Side-chain substitutions in a minibinder against an archaeal KH domain protein

The target was a K Homology (KH) domain-containing protein from Archaea, possibly represented here by a single domain.

Target sequence: MAVLNLQTIRYINLLDNTARVKTRKCFLYNNAIIFAVPQHMMMKAIGPNARNIRIIQEKLGKKIRIIREADGIEDAERFVKDITSPVSFKSLEIKEGMFILSSGGIQSKAALMGRNKRRLEELRQITKDTFAMDLKIF

Starting minibinder, 81 residues: MLSEEEREIVKRKAALMIFKDPEKAIEAIARMLAHPTGKTPLELYIEYHKAVVGEPPEVISMRHLRIFKKALDESKREELQ

Structure prediction before any mutation:
Amino acid sequence: MAVLNLQTIRYINLLDNTARVKTRKCFLYNNAIIFAVPQHMMMKAIGPNARNIRIIQEKLGKKIRIIREADGIEDAERFVKDITSPVSFKSLEIKEGMFILSSGGIQSKAALMGRNKRRLEELRQITKDTFAMDLKIF
Amino acid sequence: MLSEEEREIVKRKAALMIFKDPEKAIEAIARMLAHPTGKTPLELYIEYHKAVVGEPPEVISMRHLRIFKKALDESKREELQ
């Protein structure tokens, strides 16, 4: 179960008030606030011409992204690709109960790791919260 | 009629095909397992690999798991009408 802090609750409530979309799946990644919502709520959350996103971004002064929530662990590669976009990676595998993300190159690995491993730590927390699984980048 | 020995040879060759053309093998396997079991696609994938190869998979490709799940879901829909 993901730990909800006061900041995350504030973000979730703003999405609900602005777009009437409820989700508890909200996390930080690469200086953006990401909301993960069911497929059928994507367009409602975004709004016409991205209106709802723009309103939330203006109120918070932070970048907002709406992505489709994971449909079970079998959907993990697509979910992680949505999070790390536009940085791509070669593959995602499970080994010994861990996600193994293969970057496909030194530049991709550095981008996925982030300064002081910050992007890696954010990604690890997201996969732990979503799938109860830790992650390594190779 | 195939002997017991001949059946085991066929089974071993079929198991080796999983790693030669894994997408086709995974899809075929999922169709053979397609019925309600109360187990997740991941759990079924591991059990099938154990049955065919003799041990659990050391590494699970998320691409292969997605193919397996899709084939399971398609087989289930076909049974429902």

The target's site combined helical residues (I73, E74, A76, E77, K81) with strand residues (L92, E93, I94, K95, F99), mixing hydrophobic and charged side chains. In the starting binder, loop residue V59 lay against target E93 and K95, while I60 and M62 made backbone-to-backbone hydrogen bonds with target I94 and L92, respectively. Binder helix 3 (P41, L42) and helix 4 (M62, L65, R66, K69) met the helical part of the site.

All structures and effects described here come from computer prediction of the interface, not from measurement. Substitutions are always in the binder, and each variant was compared with its parent, the best design up to that point.

1. I18N/R66H was predicted to bind better and became the parent. On helix 4, R66 had formed a salt bridge with target E77, whereas H66 only grazed target E74, and binder M62 lost its contact with E74. Loop position 18 had no lasting contact before or after. These contacts do not explain the gain, and neither substitution was tested alone.

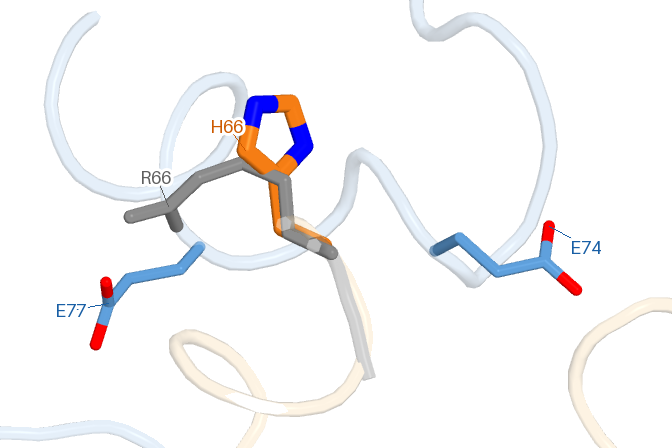
R66H near target E74 and E77, with the old side chain in gray, the new one in orange and target residues in blue. In every panel, a dashed line is a polar contact in that particular model; some don't hold up in repeat predictions, and the text doesn't count them.

2. I60R/R63Q was predicted to bind far more weakly. Loop residue I60 had paired with the backbone of target I94, and R63 on helix 4 had brushed target E77. The variant could not be placed reliably on the target. Arginine can make the same backbone bond as isoleucine, so any harm at position 60 may have come through the shape of the loop.

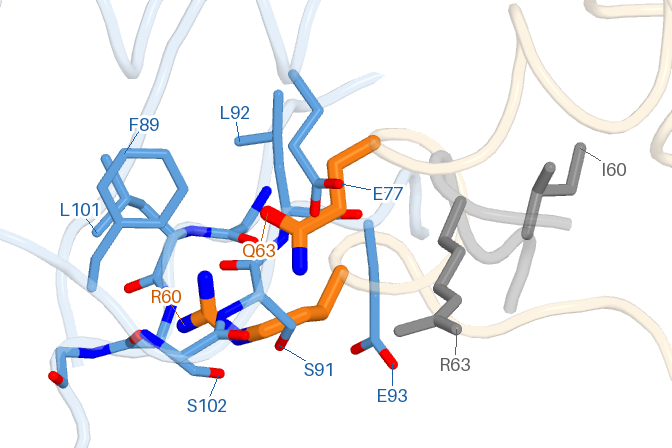
I60R/R63Q laid onto the parent's pose, with target residues including E77, L92 and E93.

3. S61L/L65W was predicted to impair binding severely. Loop residue S61 had lightly touched target L92 and E93, and L65 on helix 4 had rested against target E74. No dependable arrangement of the complex emerged. Both replacements add bulk, so crowding at either position is a plausible cause.

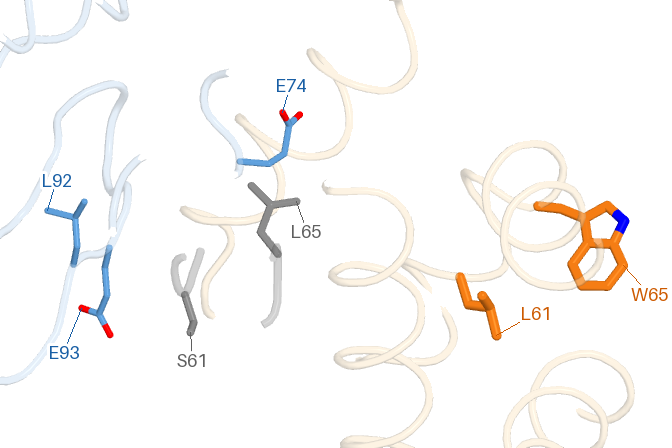
S61L/L65W laid onto the parent's pose beside target E74, L92 and E93.

4. Y48F/M62V/L65F was predicted to bind more tightly, and all three substitutions were carried forward. V62 kept methionine's backbone bond to target L92 and its contacts with L92, E93, I94 and F99, and added E77. F65 reached target I73 as well as E74, while position 48 on helix 3 stayed out of the interface. Binder H66 now lay against target E74 and hydrogen-bonded to its backbone, although binder P41 lost contact there. Compact valine may fit well between the target's helix and strands, but its contribution was not isolated.

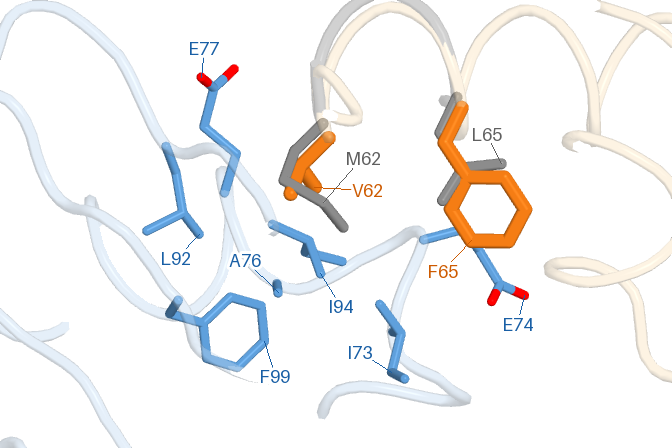
M62V and L65F among target I73, E74, A76, E77, L92, I94 and F99.

5. E6A/F19I was predicted to improve binding and gave the next parent. Neither position 6 on helix 1 nor loop position 19 made a persistent target contact, before or after. Elsewhere, binder V62 gained target A76, and binder H66 stopped packing against target E74 but kept its hydrogen bond. The benefit was presumably indirect, perhaps a small adjustment of the binder's fold.

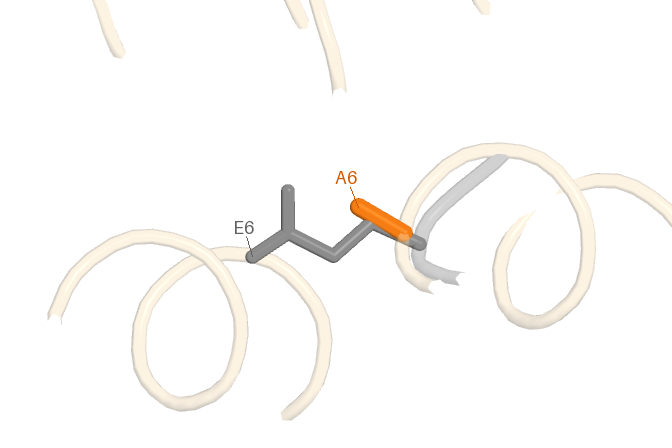
E6A, with no target residue near enough to be drawn.

6. With I60F/V62I, the design was predicted to bind far worse. V62 had nestled among target A76, E77, L92, E93, I94 and F99, and both positions had supplied backbone bonds to the target strand. The variant had no well-defined binding mode. Both changes preserve hydrophobicity, which suggests that size and shape mattered at one or both positions.

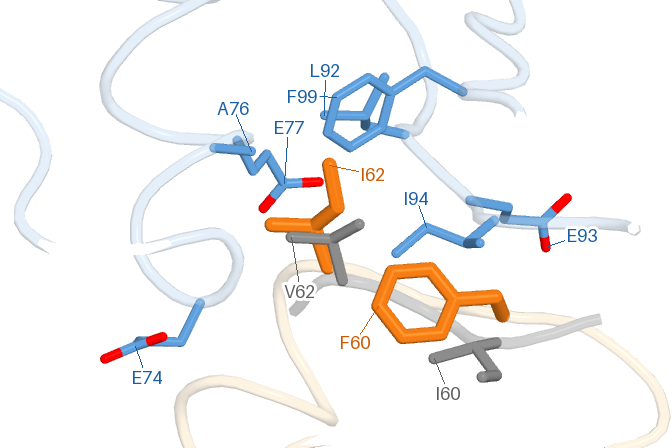
I60F/V62I laid onto the parent's pose, near target residues including A76, L92, I94 and F99.

7. E58N alone was predicted to bind much more weakly. Loop residue E58 had only skimmed target K95, yet the variant could not be positioned with confidence. So slight a contact does not explain the loss. The negative charge may have attracted K95, or glutamate may have supported the loop's conformation.

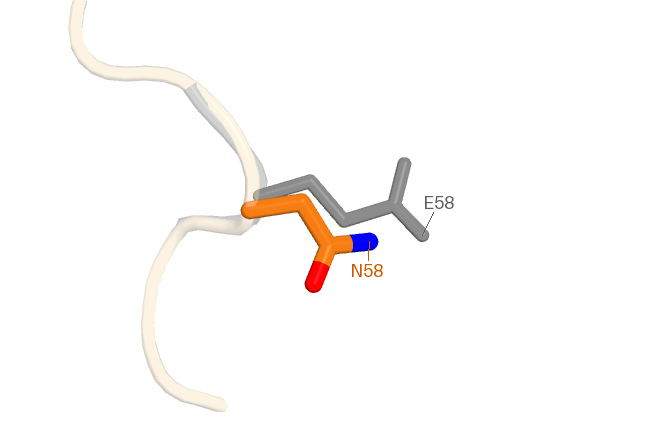
E58N, with no target residue within drawing range.

8. H66Y was predicted to leave binding about the same, and the parent was retained. Tyrosine lay against target E74 in place of histidine's hydrogen bond to that residue's backbone, while binder V62 lost target A76 and F99. The new packing may have roughly offset these losses.

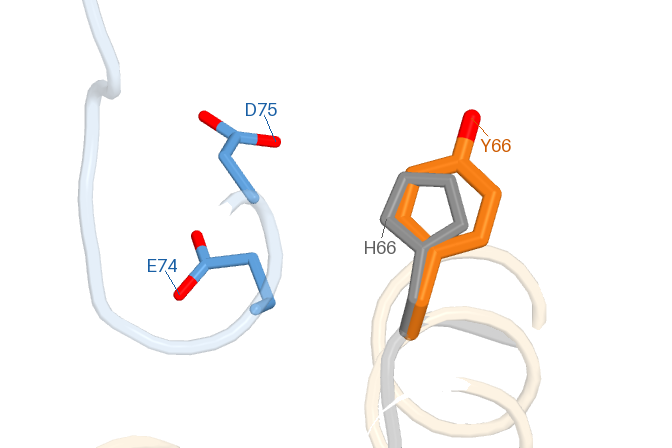
H66Y beside target E74 and D75.

9. I60E/R63L/H66F was predicted to impair binding greatly. In the parent, I60 had bonded to the backbone of target I94, R63 had leaned on target E77, and H66 had bonded to the backbone of target E74. The variant's placement was too uncertain to assign contacts. Adding a negative charge and removing a positive one may suit this glutamate-rich site poorly, and phenylalanine's side chain cannot replace histidine's hydrogen bond.

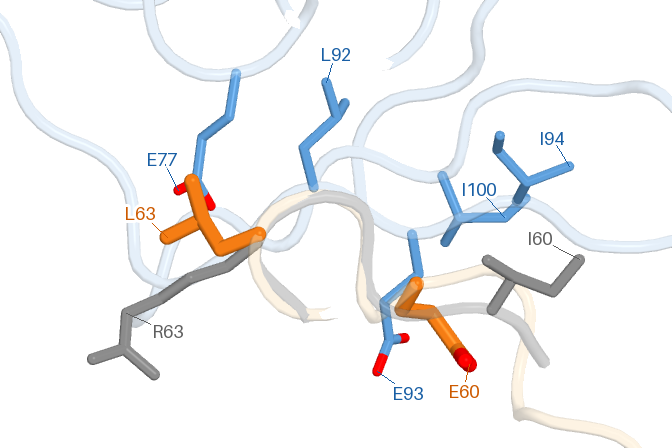
I60E and R63L laid onto the parent's pose, with target E77, L92, E93, I94 and I100.

10. V62L/H66R was predicted to bind much worse. L62 retained only target L92 and I94 as packing partners and lost the backbone bond to L92. R66 made just a glancing contact with target E74, without histidine's hydrogen bond. New packing of binder I60 against target I94 and a salt bridge from binder K69 to target E74 did not compensate. The longer leucine may have seated poorly in valine's place.

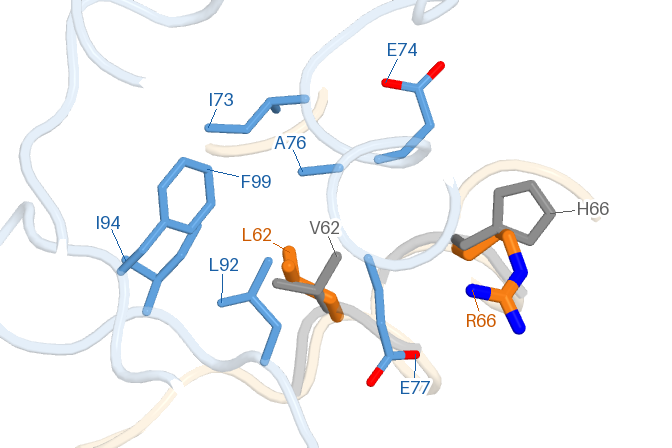
V62L/H66R with target I73, E74, A76, E77, L92, I94 and F99.

11. F65L, which restored the starting residue, was predicted to bind more tightly and was kept. Leucine touched target I73 and E74 just as phenylalanine had, and binder P41 regained its contact with E74. The smaller side chain may have let helix 3 settle closer. This result also suggests that variant 4 owed its gain to M62V, Y48F or both.

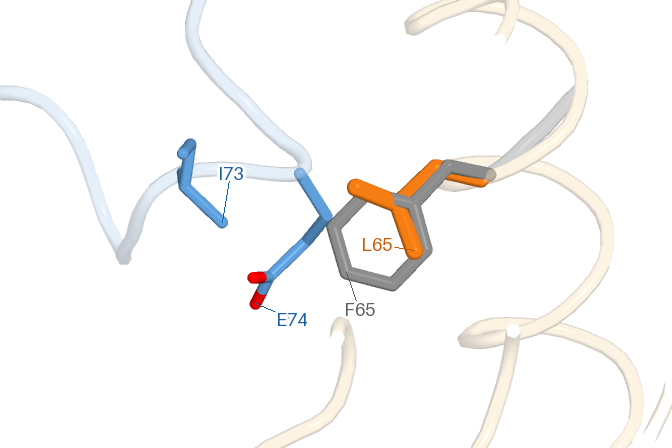
F65L against target I73 and E74.

12. E58K/L65F/H66R was predicted to bind far more weakly. K58 remained marginally in touch with target K95, now as a like charge. F65 still met target I73 and E74, and R66 rested on E74. Binder K69 gained a salt bridge to E74, but P41 lost that partner and V62 lost target A76 and E77. Variants 7 and 11 make both the removal of E58 and the return of F65 likely contributors.

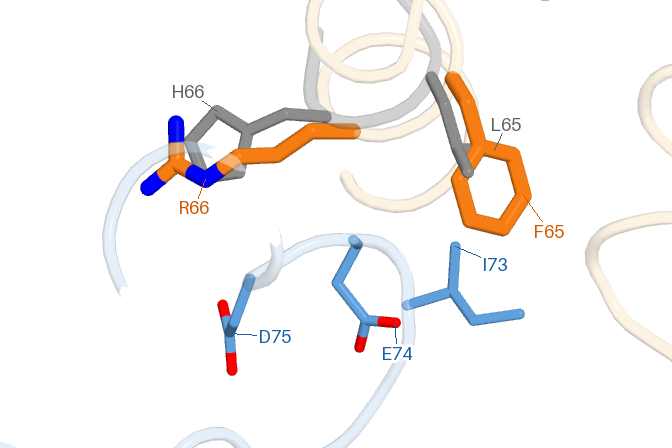
L65F and H66R beside target I73, E74 and D75.

13. The single substitution V62Y was predicted to impair binding sharply. Tyrosine kept the backbone bond to target L92 and most of valine's neighbours, and added a hydrogen bond to the backbone of target I73. Binder L42 also gained a backbone hydrogen bond to target E74. However, binder L65 lost target I73, and binder K69 lost target E74. The large ring probably displaced the rest of helix 4, at a cost that the new bonds could not repay.

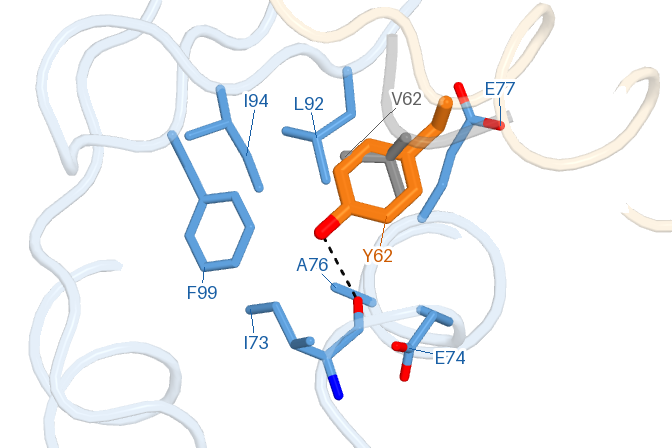
V62Y among target I73, E74, A76, E77, L92, I94 and F99.

14. A design carrying P41A/L65K was predicted to bind far worse. Both original residues had lain against target E74, and L65 had also covered target I73. No reliable complex was obtained. Although lysine might seem a good partner for glutamate, the result may reflect a need for nonpolar packing here, or for proline's rigidity in helix 3.

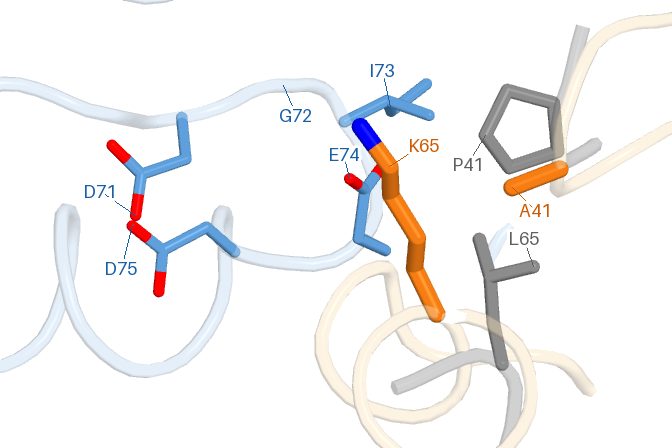
P41A/L65K laid onto the parent's pose beside target D71 through D75.

15. E8R/V62L was predicted to bind much more weakly. Position 8 on helix 1 made no sustained contact with either side chain. L62 kept the backbone bond and still touched target L92, I94 and F99, but lost A76, E77 and E93. Together with variant 10, this points to a poor fit for leucine, although V62L was never tested alone.

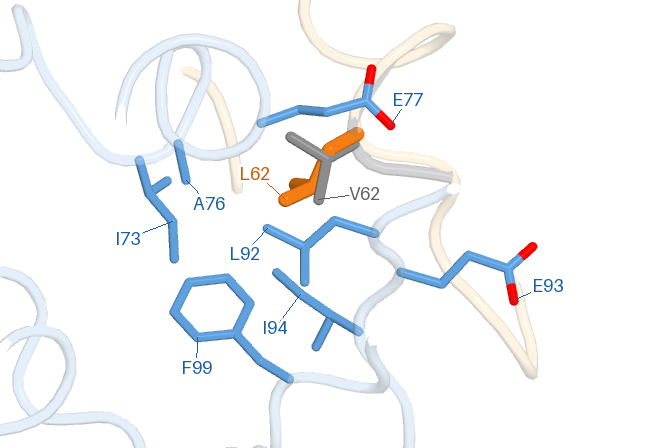
V62L with target I73, A76, E77, L92, E93, I94 and F99.

16. I60Y/S61W was predicted to impair binding heavily. I60 had hydrogen-bonded to target I94 through its backbone, with the small S61 just reaching target L92 and E93. The variant's position on the target was unresolved. Two adjacent aromatic side chains may have kept the loop from lying along the strand.

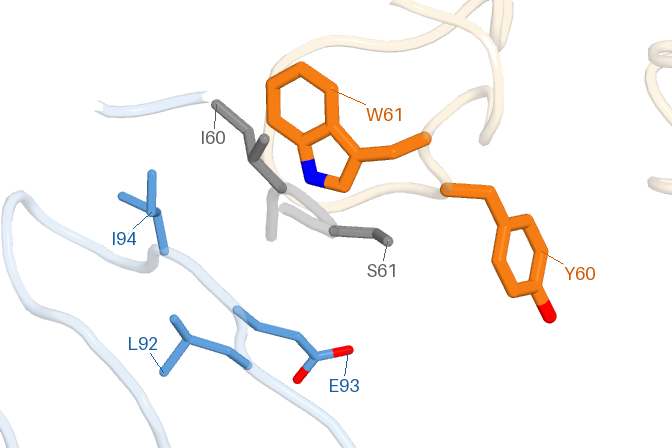
I60Y/S61W laid onto the parent's pose next to target L92, E93 and I94.

17. V59N/V62F was predicted to bind much worse. V59 had rested against target E93 and K95, and V62 had sat between the target's helix and strands. No trustworthy placement was found for the variant. Asparagine offers less nonpolar surface than valine, and phenylalanine may have been too bulky at position 62, as tyrosine appeared to be.

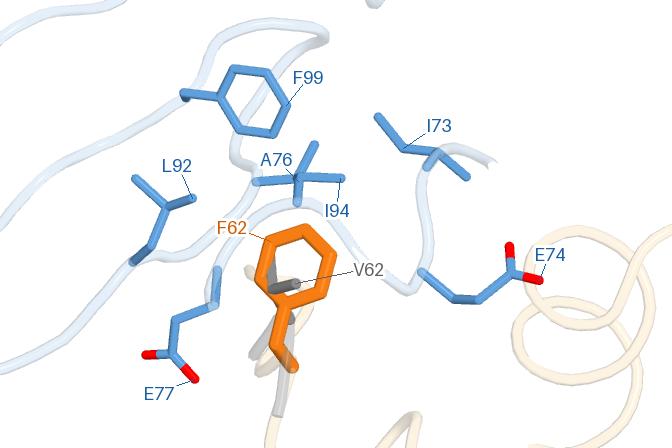
V62F with target I73, E74, A76, E77, L92, I94 and F99.

The best design overall was variant 11, which was predicted to bind far better than the start and had a confidently modelled interface. It carried E6A/I18N/F19I/Y48F/M62V/R66H.

Final sequence: MLSEEAREIVKRKAALMNIKDPEKAIEAIARMLAHPTGKTPLELYIEFHKAVVGEPPEVISVRHLHIFKKALDESKREELQ

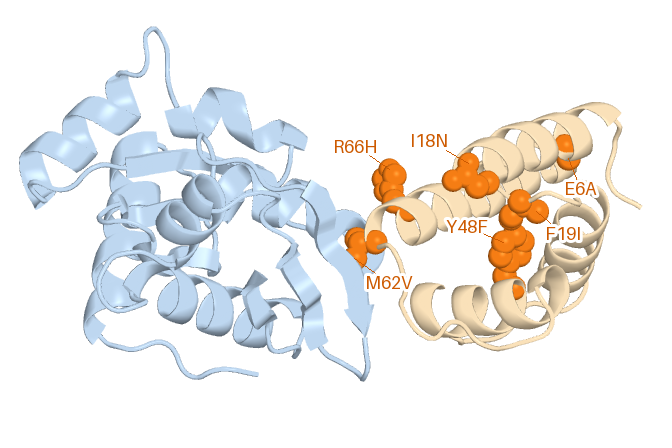
The final complex, with the target in pale blue, the binder in pale orange and side chains that differ from the start as orange spheres.

Against this target, the predictions favor a binder whose backbone pairs with target I94 and L92 through positions 60 and 62. Position 62 is central and appears to need a compact hydrophobic side chain: valine reached target A76, E77, L92, E93, I94 and F99, and every variant that replaced it with something larger was predicted to bind far worse. The adjoining loop is best kept as E58, V59, I60 and S61, although only position 58 was tested alone.

Over target I73 and E74, the predictions favor nonpolar packing from binder P41, L42 and L65, with leucine preferred to phenylalanine at 65 and K69 alongside. Binder R63 formed a salt bridge with target E77 in the final model, despite the like charge of target K81 nearby, and position 66 accepted histidine or tyrosine. The changes to avoid are extra bulk at 60 to 62, loss of the glutamate at 58 and, less certainly, charged side chains at 60 or 65.